The target is a rhodanese domain-containing protein from Actinomycetota, possibly one domain of a longer chain.

Target sequence: MALGINNSPSIEPEQLEKLIQDGFKLIDVREQDEWNAGHHKSAEHIPMGMITDNMNKFKDSEKYIFVCRSGARSGRVTNFIASQDIESYNLSGGMKELQNFTEKIFNSEGNPGQII

Starting binder, a 69-residue minibinder: SELEEKKAEMASIIEEMEEEGEDEEKADEAFKIFIEFSMKDPSNEEELQDLFMRFMNLRLAYVKAKAAQ

The two are predicted to dock like this:
């Protein structure tokens, strides 16, 4: 795995689908309007400001991939979650890059979404 | 600059929380600044990462203390 821009543990977008199939959990930490406009079908939405309120959802037995728009916010979250001894990775390049490697981007109405 | 002013404001809020304890209003204010700052200027990552980590650990401690009551 390559280090991301902010030195967090990271994975590349082309790896995502295989890792989801292997049981990794994708967590989108963007704001609600960003999520509503377009997000990965398999993602769970936990805005960055809600991470600590939702710490009980993160299990030591699971592996997590955090994503935001470009990788900066999610890299910071990844470093925080890793400091809590939970296996986590940042999606390098964020949703901006991921949209070029998948057709699973949908808005909250279930139609093809946009990354904003 | 406005971004440097907001960063200093965020650091001041975090320092107050470290010394005086958790205050939801201050935490919400710092978080809004942190989101805005992260969206506008990610280039100063080391300082932002330190501030973020300090803030998140304060928030986690608060959540844990609240759950224990």

The site is mostly helical, spanning the target's Met48 to Met55 and Ala72 to Gln84, with Glu31 in a loop. The binder initially covers it with Phe31 from its second helix and one face of its third. All structures and binding outcomes here come from computational prediction, not measurement.

## Step 1: S38G and F52I

With S38G and F52I, predicted binding is reduced. Binder Phe52 lies against target Met48, Arg76 and Val77, whereas isoleucine reaches only Arg76. New backbone hydrogen bonds to Arg76 from binder Gly38, Asp41 and Ser43 apparently do not compensate, though neither mutation is tested alone.

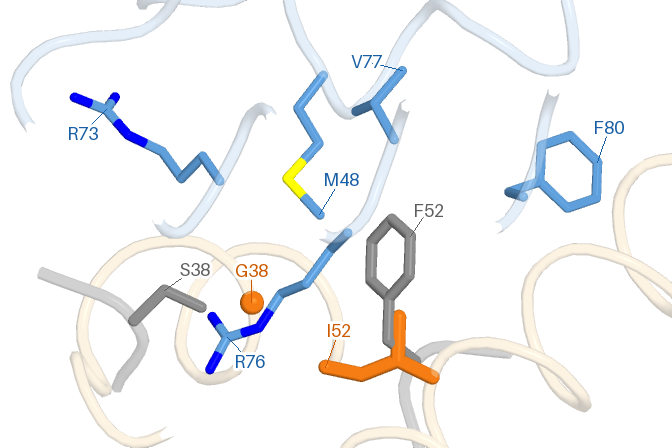
F52I and S38G near target Met48, Arg76 and Val77, with old side chains gray, new ones orange and target residues blue. Throughout, dashed lines are the polar contacts of just the one model drawn; some don't hold up in repeat predictions, and the text doesn't count them.

## Step 2: S38I

S38I is predicted to strengthen binding greatly. In the second helix, serine only grazes target Arg73 and Arg76, while isoleucine rests on Arg76, probably using its hydrocarbon stem. Binder Ile35 and Met39 also meet target Gly49 and Glu31, respectively, and binder Ser43 gains a backbone hydrogen bond to Arg76. This becomes the current lead.

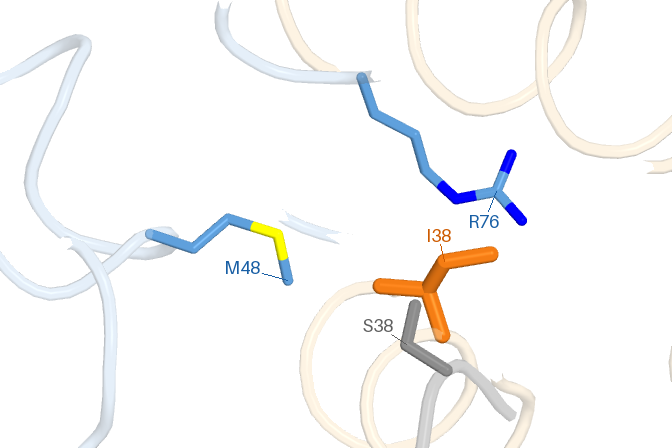
S38I beside target Met48 and Arg76, with the old binder overlaid on the new pose.

## Step 3: M39E

M39E is predicted to be damaging. The binder's methionine contacts target Glu31; glutamate instead forms a salt bridge with target Arg73 but sits close to target Glu34. Repulsion between the acids may outweigh the new pairing.

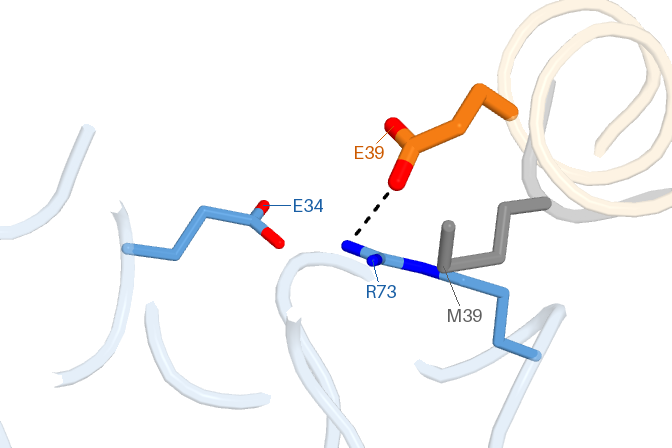
M39E with target Glu34 and Arg73, the old binder superposed on the new pose.

## Step 4: R59Y

Predicted binding falls sharply with R59Y. In the third helix, binder Arg59 leans on target Thr52 and forms a salt bridge with target Asp53. Tyrosine offers neither the charge nor the flexibility, which may explain why no reliable complex emerges.

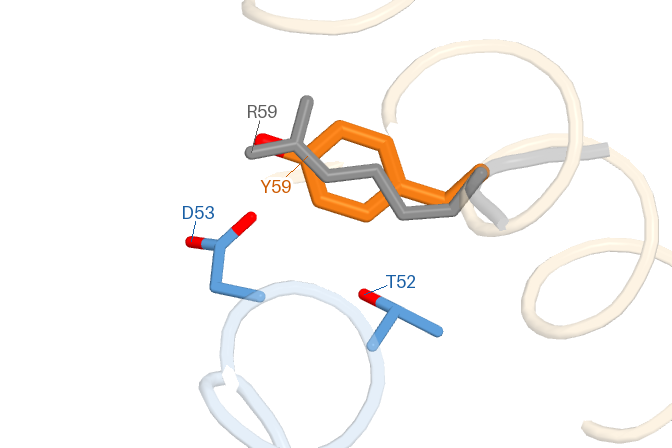
R59Y next to target Thr52 and Asp53.

## Step 5: I38W

I38W is predicted to weaken binding. Tryptophan extends beyond target Arg76 to Met48 and Arg73, but binder Ile35, Met39 and Ser43 lose the contacts gained in step 2. The large ring probably shifts its neighbors, so Ile38 stays.

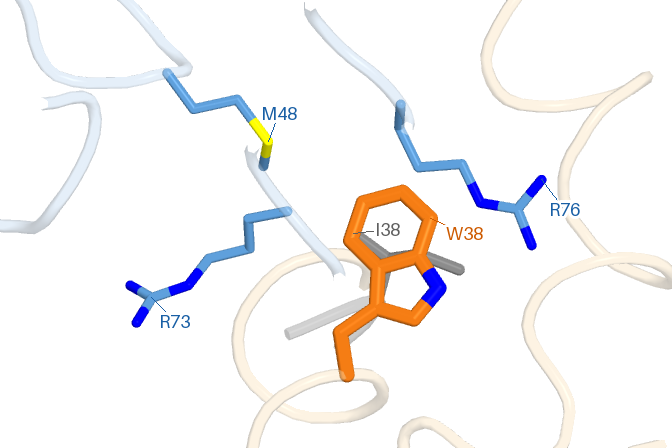
I38W among target Met48, Arg73 and Arg76, with the old binder placed on the new pose.

## Step 6: I35Y and E46D

I35Y with E46D leaves predicted binding much reduced. Binder residue 35 trades target Gly49 for Glu31 and Met48, and binder Met39 loses Glu31. Binder residue 46 moves from skimming target Ala2 to touching Ile5. Tyrosine may crowd the second helix, but the two effects cannot be separated.

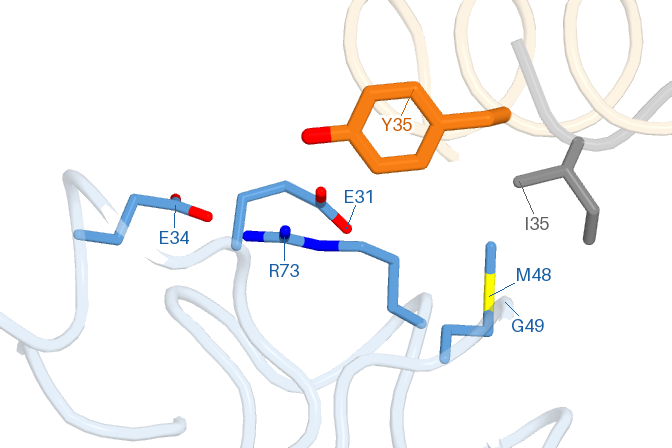
I35Y near target Glu31, Met48 and Gly49.

## Step 7: N44E and R59F

Together, N44E and R59F are predicted to be severely damaging. Binder Asn44, in the loop before the third helix, contacts target Ile5 in the lead, but the variant cannot be placed with confidence. Losing Arg59 to a ring echoes step 4, although the added acid may contribute.

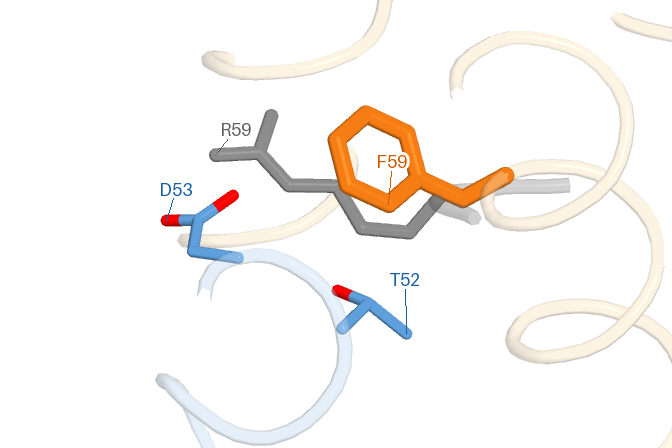
R59F beside target Thr52 and Asp53.

## Step 8: R59M

R59M is predicted to weaken binding substantially. Methionine keeps the contact with target Thr52 but cannot pair with Asp53, and binder Ile35 and Ile38 slip off target Gly49 and Arg76. A flexible chain alone seems insufficient to replace arginine.

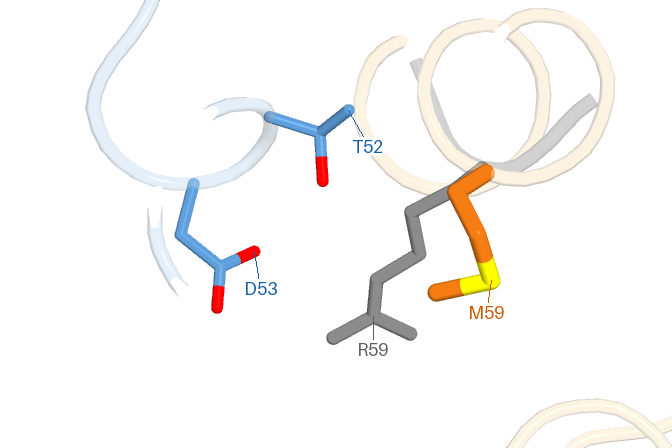
R59M with target Thr52 and Asp53.

## Step 9: M39N

Predicted binding is improved by M39N. Asparagine retains methionine's contact with target Glu31 and adds hydrogen bonds to both Glu31 and Arg73. A neutral amide can donate and accept, which plausibly suits this mixed-charge patch better than glutamate does. Binder Ile35 and Ile38 gain target Met48, though Ile38 leaves Arg76. Asn39 joins Ile38 in the current lead.

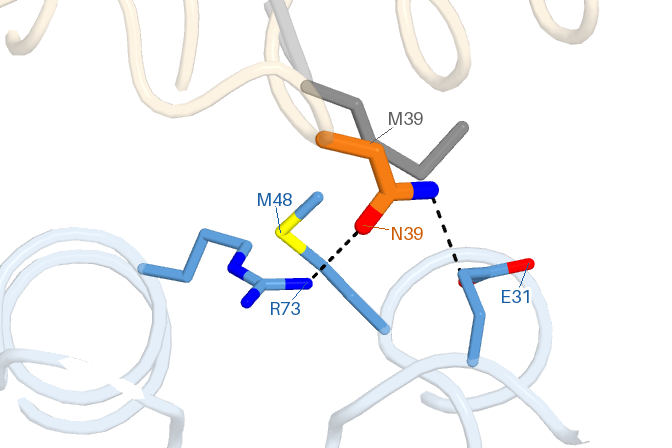
M39N among target Glu31, Met48 and Arg73.

## Step 10: D41E

D41E is predicted to be highly damaging. In the binder's loop, Asp41 hydrogen-bonds to target Ser70; with glutamate, no dependable binding arrangement is found. The longer acid may fit poorly, though the contacts do not establish why.

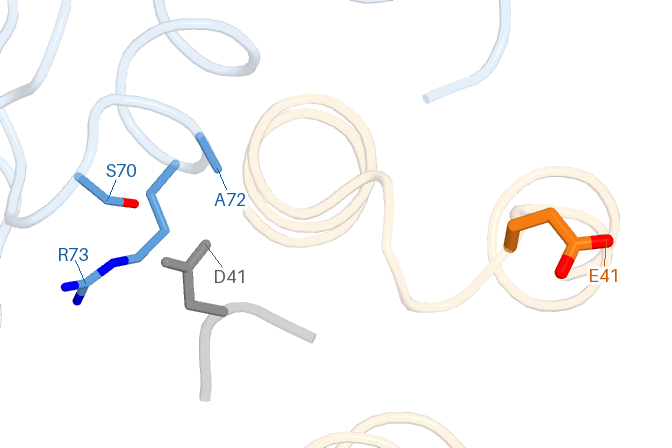
D41E near target Ser70, Ala72 and Arg73, with the variant overlaid on the earlier pose.

## Step 11: D41S and L60S

Combining D41S and L60S greatly reduces predicted binding. The model cannot position this variant confidently. Besides altering Ser70's binder partner, it removes Leu60, which covers target Thr52, Met55 and Phe80. Serine is probably too small and polar for that patch, but either mutation could be responsible.

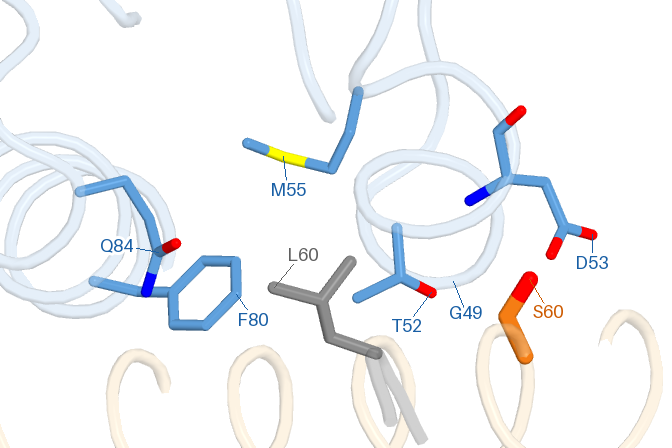
L60S near target Thr52, Met55 and Phe80, with the variant superposed on the earlier pose.

## Step 12: L3E and D41M

L3E and D41M are jointly predicted to be advantageous. Binder residue 3, in the first helix, has no persistent target contact in either form. Residue 41 exchanges its bond to target Ser70 for a backbone hydrogen bond to Arg76, and binder Ile38 returns to Arg76 and adds another. Hydrogen bonds from binder Asn39 to Arg73 and Gln49 to Arg76 disappear. The loop may be better seated, though neither mutation is isolated. Both enter the current lead.

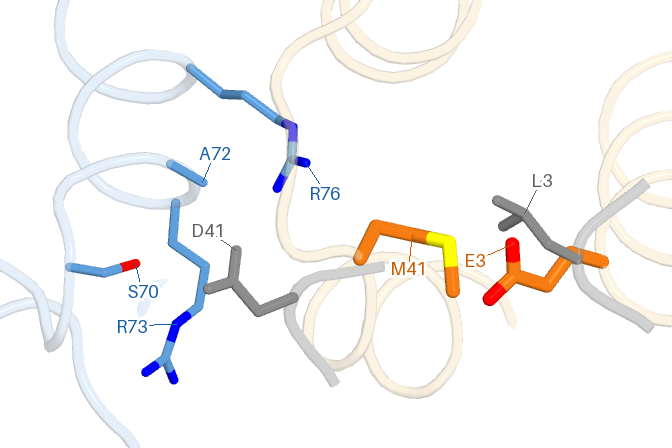
D41M, made with L3E, shown with target Ser70, Arg73 and Arg76.

## Step 13: S43L and R59K

Predicted binding drops steeply with S43L and R59K. Lysine keeps target Thr52 and forms a salt bridge with Asp53, which Arg59 no longer makes in the current lead. However, binder residues 38 and 43 lose their backbone bonds to target Arg76, and binder Asn39 loses its bond to Glu31. These losses may dominate, whichever mutation causes them.

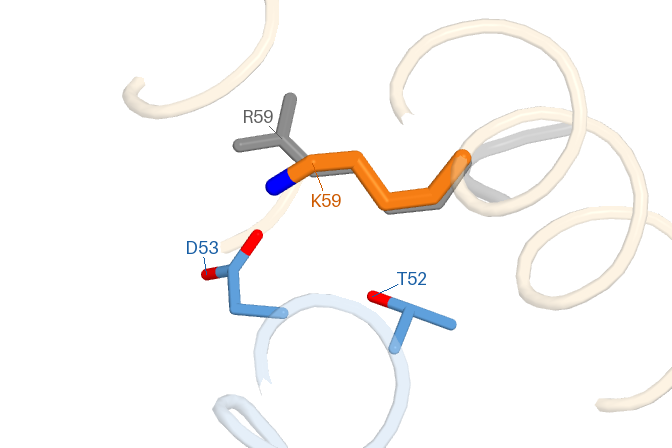
R59K next to target Thr52 and Asp53.

## Step 14: N39D and R59K

The pair N39D and R59K is predicted to weaken binding markedly. Binder Asp39 gives up target Glu31 and Met48 for a salt bridge with Arg73, while Lys59 contacts only Thr52. Binder Met41 and Asn44 lose contacts with target Arg76. An acid at 39 again looks unfavorable, but lysine may share the responsibility.

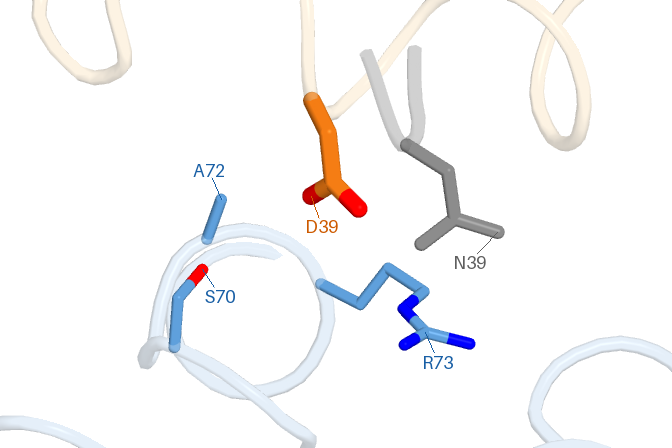
N39D near target Ser70, Ala72 and Arg73, with the old binder overlaid on the new pose.

## Step 15: F55M

F55M leaves predicted binding essentially unchanged. Neither side chain at this third-helix position stays in touch with the target, which probably explains the tolerance. Binder Asn44 shifts from target Arg76 to Ala72, and the current lead keeps Phe55.

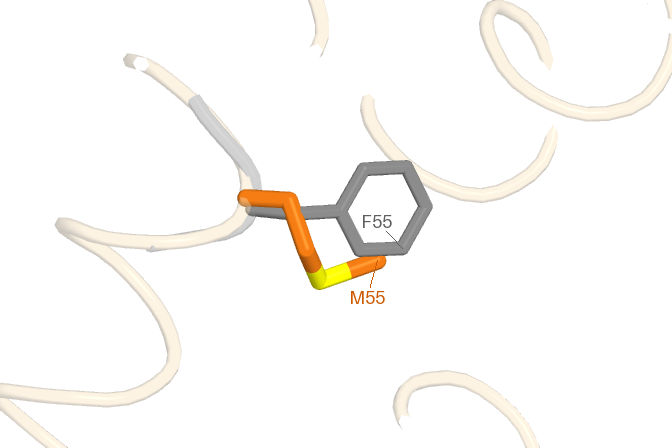
F55M, with no target residue close enough to draw.

## Step 16: F31Y

F31Y is predicted to be strongly damaging. Binder Phe31 sits against target Gly49, and adding a hydroxyl leaves the complex without a trustworthy pose. Glycine allows a close approach, so there may be no room or hydrogen-bond partner for that group.

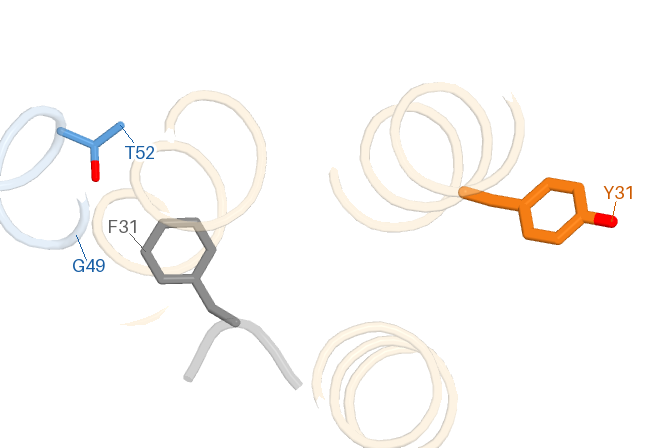
F31Y beside target Gly49 and Thr52, with the variant placed on the earlier pose.

## Step 17: L48Q and F52W

With L48Q and F52W, predicted binding is far weaker. Binder residue 48 only brushes target Arg76 either way. Binder Trp52 hydrogen-bonds to Arg76's backbone but loses Val77, while binder Ile38 and Asn39 come off target Met48. The larger ring may disturb the second helix, though L48Q could also matter.

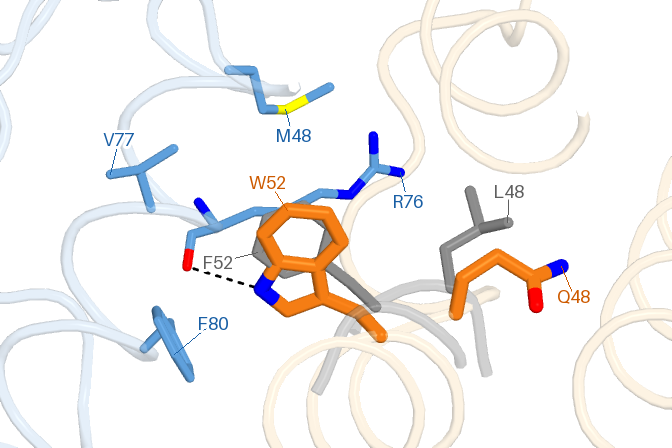
F52W and L48Q near target Met48, Arg76, Val77 and Phe80.

## What this target wants

The best design comes from step 12 and carries L3E, S38I, M39N and D41M. Its predicted binding is far stronger than the starting binder's, and its interface is confidently modelled.

Final sequence: SEEEEKKAEMASIIEEMEEEGEDEEKADEAFKIFIEFINKMPSNEEELQDLFMRFMNLRLAYVKAKAAQ

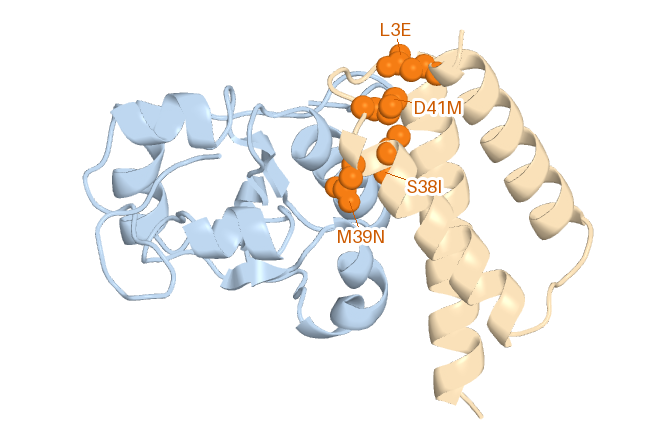
The final complex, with the target pale blue, the binder pale orange and mutated side chains as orange spheres.

The predictions favor a nonpolar face on the binder's third helix: Phe52 against target Met48, Arg76 and Val77, with Met53, Met56 and Leu60 around target Phe80. Arginine is preferred at binder position 59, beside target Thr52. Every replacement fares much worse, and charge alone may not explain this, since the final design lacks the Asp53 salt bridge.

On the second helix, they favor Phe31 and Ile35 over target Gly49, a medium-sized hydrophobic residue at 38, and a neutral amide at 39 facing target Glu31. Target Arg76 is a hub, making backbone hydrogen bonds with binder Ile38, Met41 and Ser43 and touching Asn44 and Gln49.

The predictions argue against acids at binder position 39, glutamate at 41, tyrosine at 31 and tryptophan at 38. Less certainly, because these come from paired mutations, they disfavor resizing Phe52, enlarging Ile35 or Ser43, and shrinking Leu60. A new salt bridge does not by itself ensure better predicted binding, especially when neighboring contacts are lost.